# Nanobody variants against an Enterobacteriaceae LuxR family transcriptional regulator

Target, the LuxR family regulator: MKKLFIISPCAFTRKGFSNLELHEKMSDVEIINVESYEEVVAHIEMKAPPSGPALIIVDMTIRLRTFRTRQLANVWNLRRMMYTNPKLRKIPCVLFGIKEQSRLTLLHWISSDNSIESLIGRIDNIYKKHEEYSSSNGIMQKGLEKRQRMLLELLMKGYSIQKLSVKMHTCPHSLFYSRDCLIAKLGLYDRYDFIALSEELIL

Starting nanobody, numbered sequentially along the chain: QLQLVESGGGLVQAGGSMRLSCAASGTIRLYVLGWHRQAPGKQRELVAKIAVSLTYYDDSVKGRFTISRDNTKNTVYLQMNSLKVEDTAVYYCAAYAFMQANRWYWGQGTQVTVSS

Co-folded model of the target and the binder:
Amino acid sequence: MKKLFIISPCAFTRKGFSNLELHEKMSDVEIINVESYEEVVAHIEMKAPPSGPALIIVDMTIRLRTFRTRQLANVWNLRRMMYTNPKLRKIPCVLFGIKEQSRLTLLHWISSDNSIESLIGRIDNIYKKHEEYSSSNGIMQKGLEKRQRMLLELLMKGYSIQKLSVKMHTCPHSLFYSRDCLIAKLGLYDRYDFIALSEELIL
Amino acid sequence: QLQLVESGGGLVQAGGSMRLSCAASGTIRLYVLGWHRQAPGKQRELVAKIAVSLTYYDDSVKGRFTISRDNTKNTVYLQMNSLKVEDTAVYYCAAYAFMQANRWYWGQGTQVTVSS
């Protein structure tokens, strides 16, 4: 049985995805609607291992800022856990919505303006090309230099730029620049998204 | 490092009820939490566990025991109903962080004795 996790705080989005179960091509897919990445991980920890492939879709169609920030946190926390956990790393994680400009280009997208038939076709294609769509889960490993990864981990532990400048013997301006490069590589919009994300992030 | 302290054990008649509590020293949001028990002369066995809202129960307690948690109080509970003499054991609160199942944290245990 294939598994499809939908991370969305929006009941209408969750209902829309549940209705895909009515389609013939989705008959071998169990749709699991959740509000957070924690629930995806809980399913993996608490349930028997799936006999088939899994897919995670993160709803990025949400207009309200607080929910958008929460969805960004879900994406980032999943990718961080995937970086450290091989079981999660094998699971494709794609974004659902109108593809944002270059800020999230490192991630795969499914357009929300597709017909239901086209959406099901895109989902089926991801299951068929499962390895290709999960290879991007290593973007933090491939798209970040060793020093960028170290900086990200220290920022995630709550070190301020000023404390890091002393610890790393590097001027604060260089560290601010490095943080801004991280913001761009992670697909975030600005430093306020990064600050909000750091308050939601696990260590 | 997470510390766990159990309370609520004691003596109870068969057919009775008892509630165990386990207070954690920190946030439990990203943990799998559970109860294990060890009867005299037996190995420690999993009774129940919870992650977020998902629960698991050993078949011997399913329908009689209920695990729950309160993230605001950093506490996990085990409600034990229809108790049997076979439920007599030391009950341990246990936890591990998500995806780190090889690093369990344990409480000191609380004795539950069910008399006939």

All structures and changes in binding described here are computed predictions, not laboratory measurements.

## F98W

The nanobody's F98, in CDR3, lies against target E38, V41 and M81. Enlarging it to tryptophan reduces predicted binding, so the starting design remains the incumbent. The model cannot place this variant reliably, but the indole may be too bulky for the space a phenyl ring fills.

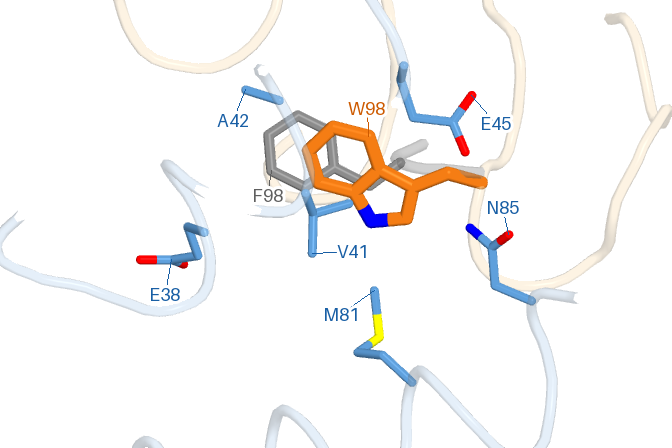
F98W with target E38, V41, A42, E45, M81 and N85, showing the old side chain in gray, the new in orange and target residues in blue. Dashes in these pictures mark polar contacts in a single prediction; the discussion ignores those that don't recur across predictions.

## I50L

I50, in CDR2, only grazes target M46. With its isomer leucine, the modelled interaction gets much weaker, and isoleucine stays. No dependable pose emerges, and so marginal a contact does not explain the loss. The β-branched side chain may help shape CDR2.

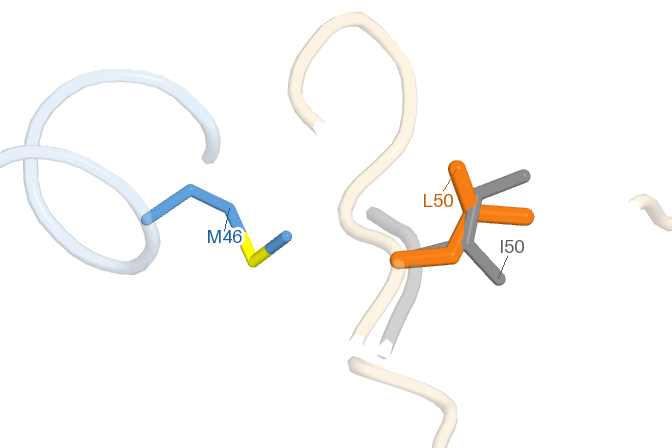
I50L laid onto the incumbent's pose, beside target M46.

## R29N

In CDR1, R29 forms a salt bridge with target E38. Asparagine here is expected to hurt affinity badly and is not kept. The variant's placement is uncertain, but a short, neutral amide would give up both the reach and the charge that suit a glutamate.

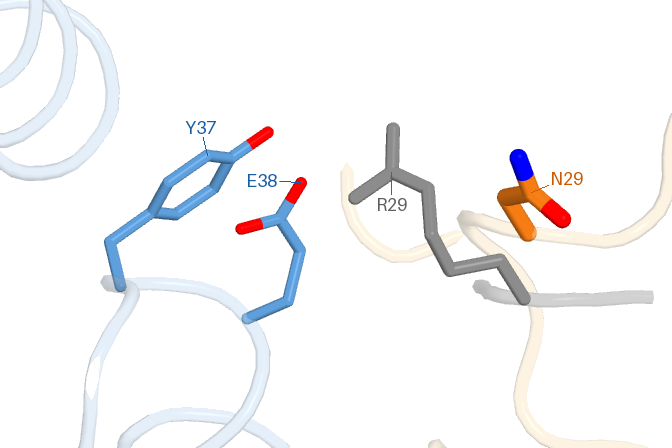
R29N with target Y37 and E38.

## V52I

V52 of CDR2 rests on target E38 and A42. Isoleucine adds just a methylene, yet predicted binding falls sharply and the incumbent stands. The new contacts are unresolved; possibly valine sits so close to the target helix that nothing larger fits.

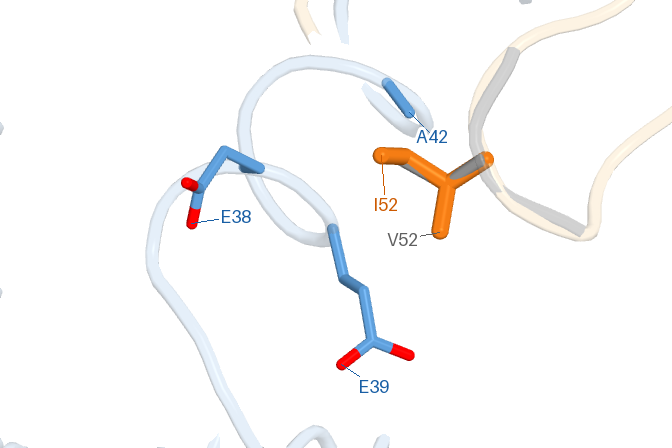
V52I with target E38, E39 and A42.

## L54F

L54, also in CDR2, covers target A42, H43, M46 and K47. By the model, the phenylalanine variant is far less likely to bind, so leucine is retained. There is no trustworthy pose to inspect, though a rigid, flat ring may follow this surface less well than leucine does.

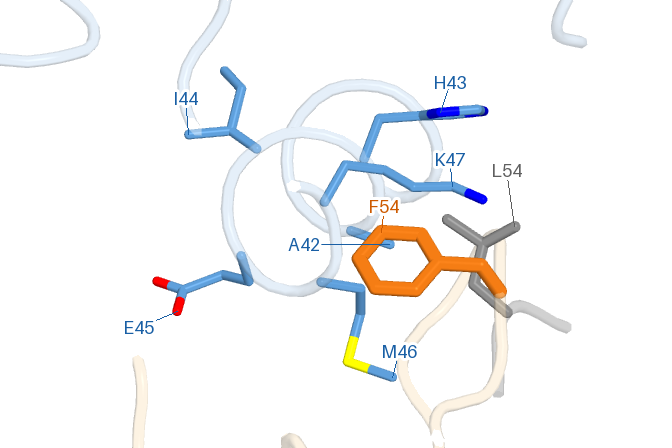
L54F laid onto the incumbent's pose, with target A42, H43, M46 and K47 among the residues shown.

## A51K

The small A51 of CDR2 sits against target A42 and M46. Lysine is expected to reduce affinity greatly and is dropped. The model settles on no clear arrangement, plausibly because a long, charged side chain is crowded into a nonpolar spot suited to a methyl group.

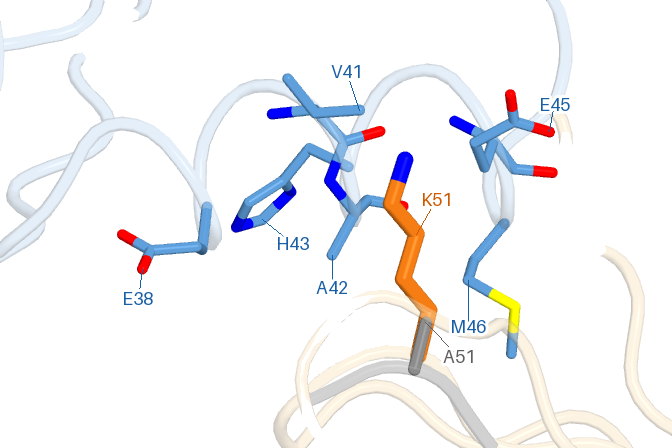
A51K laid onto the incumbent's pose, with target E38, V41, A42, H43, E45 and M46.

## L30H

L30 in CDR1 contacts target Y37, E38 and I202. Histidine weakens the modelled interaction, leaving the incumbent in place. Its contacts cannot be assigned with confidence, but the polar imidazole is probably a poorer partner for the target's tyrosine ring and isoleucine.

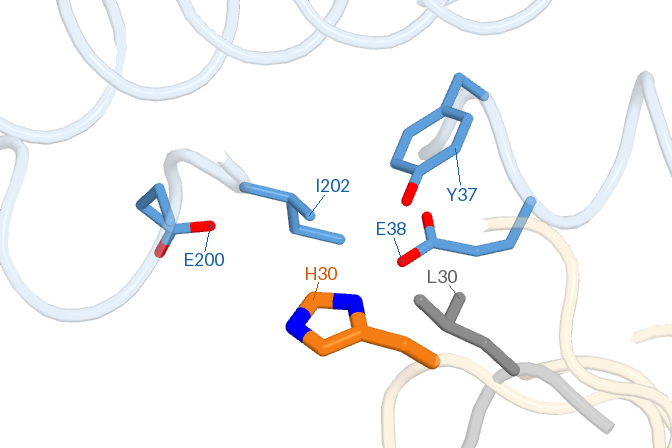
L30H with target Y37, E38, E200 and I202.

## I50Y

This variant puts tyrosine at CDR2 position 50, where isoleucine brushes target M46. Predicted binding is greatly reduced, and the mutation is discarded. The pose is again unreliable. As with leucine, the cause may lie in the nanobody's own packing.

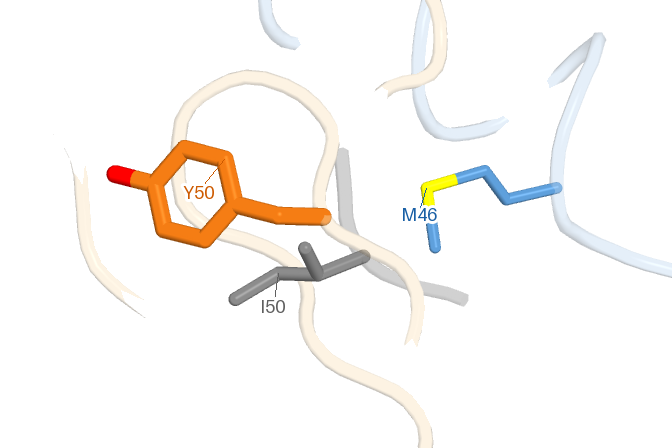
I50Y beside target M46.

## F98N

Asparagine replaces the CDR3 ring that meets target E38, V41 and M81. The modelled interaction becomes far weaker, so F98 stays. No firm pose results, but a small polar amide would likely leave the hydrophobic V41 and M81 poorly covered.

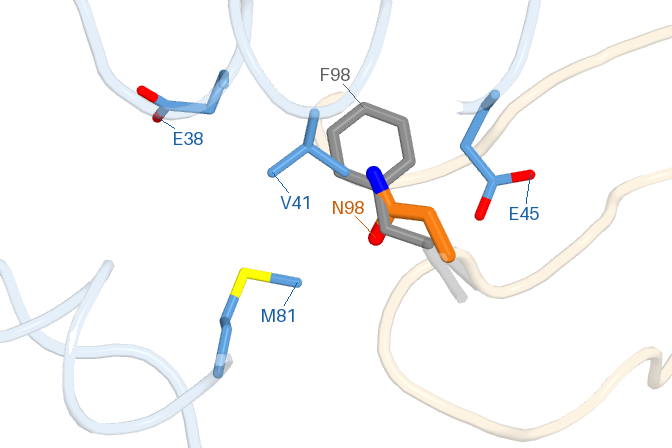
F98N laid onto the incumbent's pose, with target E38, V41, E45 and M81.

## F98V

Valine is a smaller nonpolar substitute for F98, which leans on target E38, V41 and M81. It is expected to hurt binding severely and is set aside. The variant has no well-defined placement. Taken with tryptophan and asparagine, it suggests that this site depends on phenylalanine's size and shape as well as its hydrophobicity.

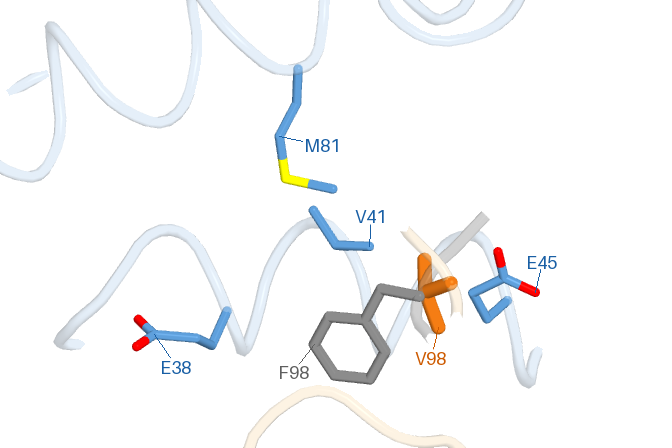
F98V laid onto the incumbent's pose, with target E38, V41, E45 and M81.

## T55I

T55 in CDR2 makes only glancing contact with target M46. Isoleucine leaves the nanobody much less likely to bind, by the model, and threonine remains. Neither the old contact nor the uncertain new pose accounts for this; the lost hydroxyl may support the loop's conformation.

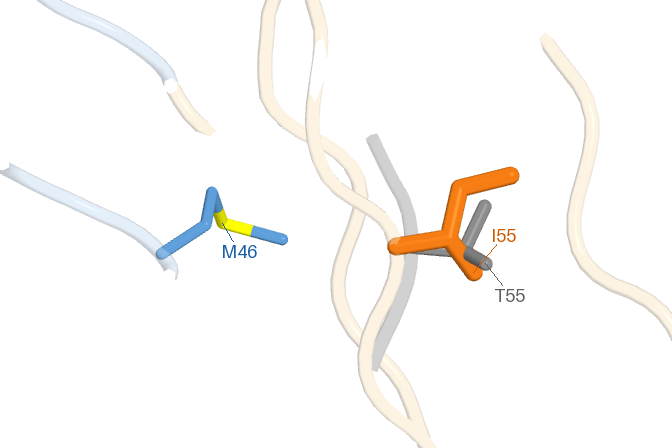
T55I laid onto the incumbent's pose, beside target M46.

## I50M

Flexible methionine takes the place of CDR2's I50, at the fringe of target M46. Predicted affinity drops steeply, and the starting design is still the incumbent. The model offers no reliable complex. Leucine, tyrosine and methionine all lack isoleucine's β-branch, which fits a structural role for this residue without proving one.

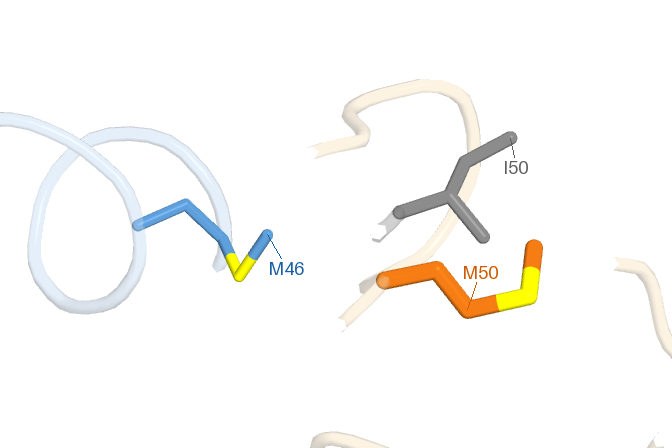
I50M beside target M46.

## M99Q

M99 in CDR3 lies against target M81. Glutamine improves predicted binding, and this variant becomes the incumbent. Q99 keeps the M81 contact and adds a backbone hydrogen bond with target T84, while the nanobody's L30 now also reaches M81. A more polar residue may let the loop settle where that bond can form.

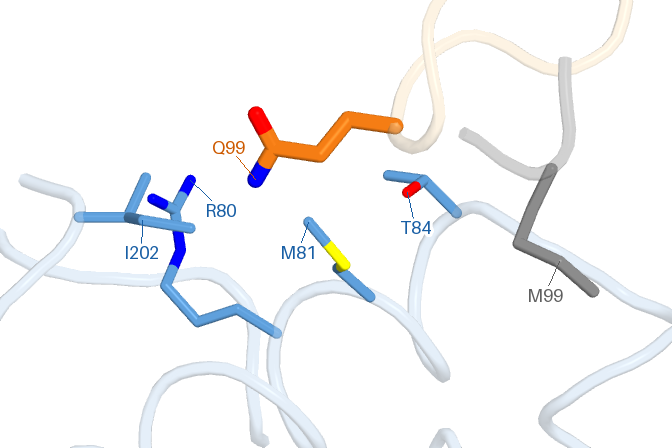
M99Q with the previous nanobody laid onto the new pose, showing target R80, M81, T84 and I202.

## A101P

In the M99Q incumbent, A101 of CDR3 has no consistent contact with the target. Proline is expected to enhance affinity and is carried forward. P101 rests on target N85, and the contact between nanobody L30 and target M81 disappears. The gain may come from the new packing, from proline stiffening the loop, or from both.

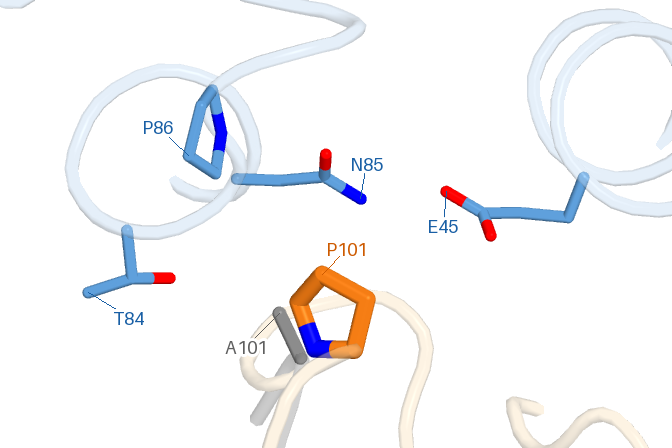
A101P with target E45, T84, N85 and P86.

## R29F

On the M99Q + A101P background, phenylalanine replaces the CDR1 arginine that pairs with target E38. The modelled interaction gets weaker, so R29 is kept. F29 still touches E38 but cannot form a salt bridge. Together with R29N, this points to the positive charge as the useful feature.

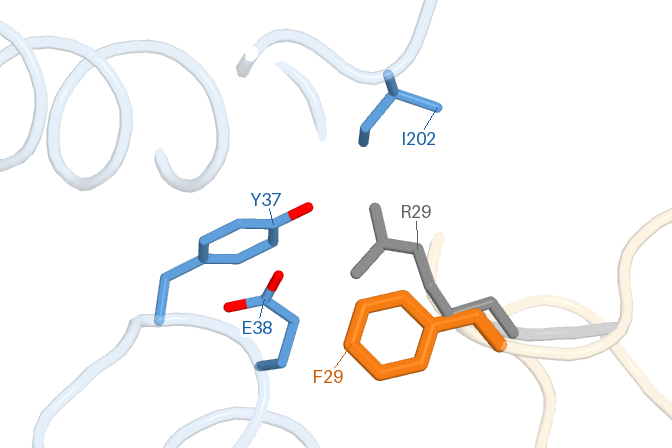
R29F with target Y37, E38 and I202.

## Q99S

The incumbent's Q99, in CDR3, makes a backbone hydrogen bond with target T84. Shortening it to serine improves predicted binding, and the variant takes over as incumbent. S99 keeps the same bond, so the contacts do not explain the gain. A small polar residue may preserve the geometry with less side chain to immobilize.

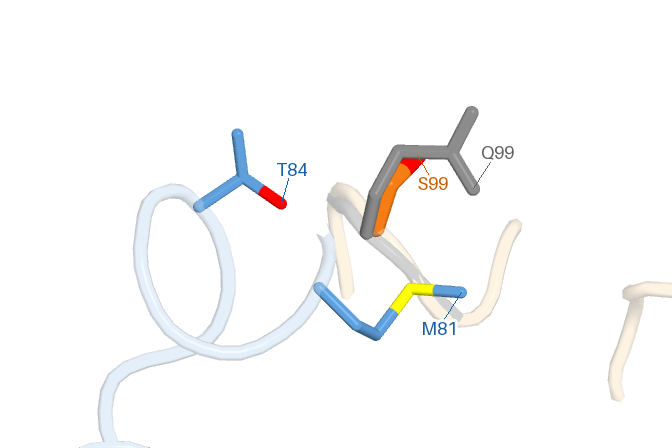
Q99S with target M81 and T84.

## M99S + A101P

The best design overall carries M99S + A101P relative to the start. Its predicted binding is greatly improved, and its interface is modelled with confidence.

Final nanobody: QLQLVESGGGLVQAGGSMRLSCAASGTIRLYVLGWHRQAPGKQRELVAKIAVSLTYYDDSVKGRFTISRDNTKNTVYLQMNSLKVEDTAVYYCAAYAFSQPNRWYWGQGTQVTVSS

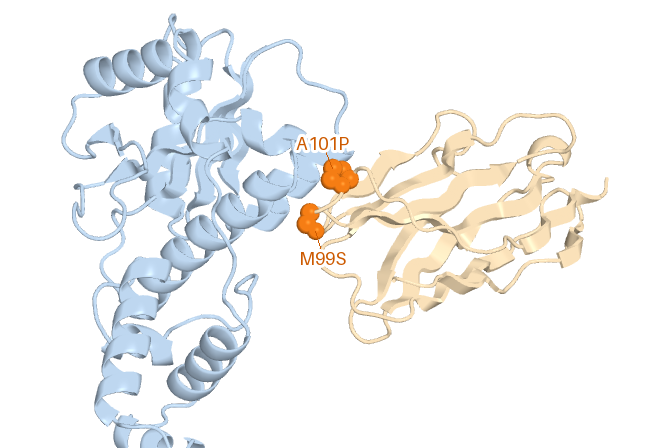
The whole final complex, with the target in pale blue, the nanobody in pale orange and the M99S + A101P side chains as orange spheres.

The predictions favor a binder that fits closely along the target helix running through E38 to M46. In CDR1, that means a positive R29 for target E38, a nonpolar L30 against E38 and I202, and V32 against E45. In CDR2, the compact A51 and V52 and the aliphatic L54 surround target A42, while K49 joins A51 and L54 on target M46. In CDR3, Y96 hydrogen-bonds to target E45, and F98 covers V41, A42 and M81 and makes a backbone hydrogen bond with N85. No variant tests the nanobody's V32, K49 or Y96, so their preferences remain open.

Facing target T84 and N85, the model favors a small polar residue at nanobody position 99 and proline at 101. It disfavors removing the charge at 29, putting a polar ring at 30, adding bulk at 51, 52 or 54, and replacing F98 with something larger or smaller. It also favors leaving I50 and T55 alone, however little of the target they touch.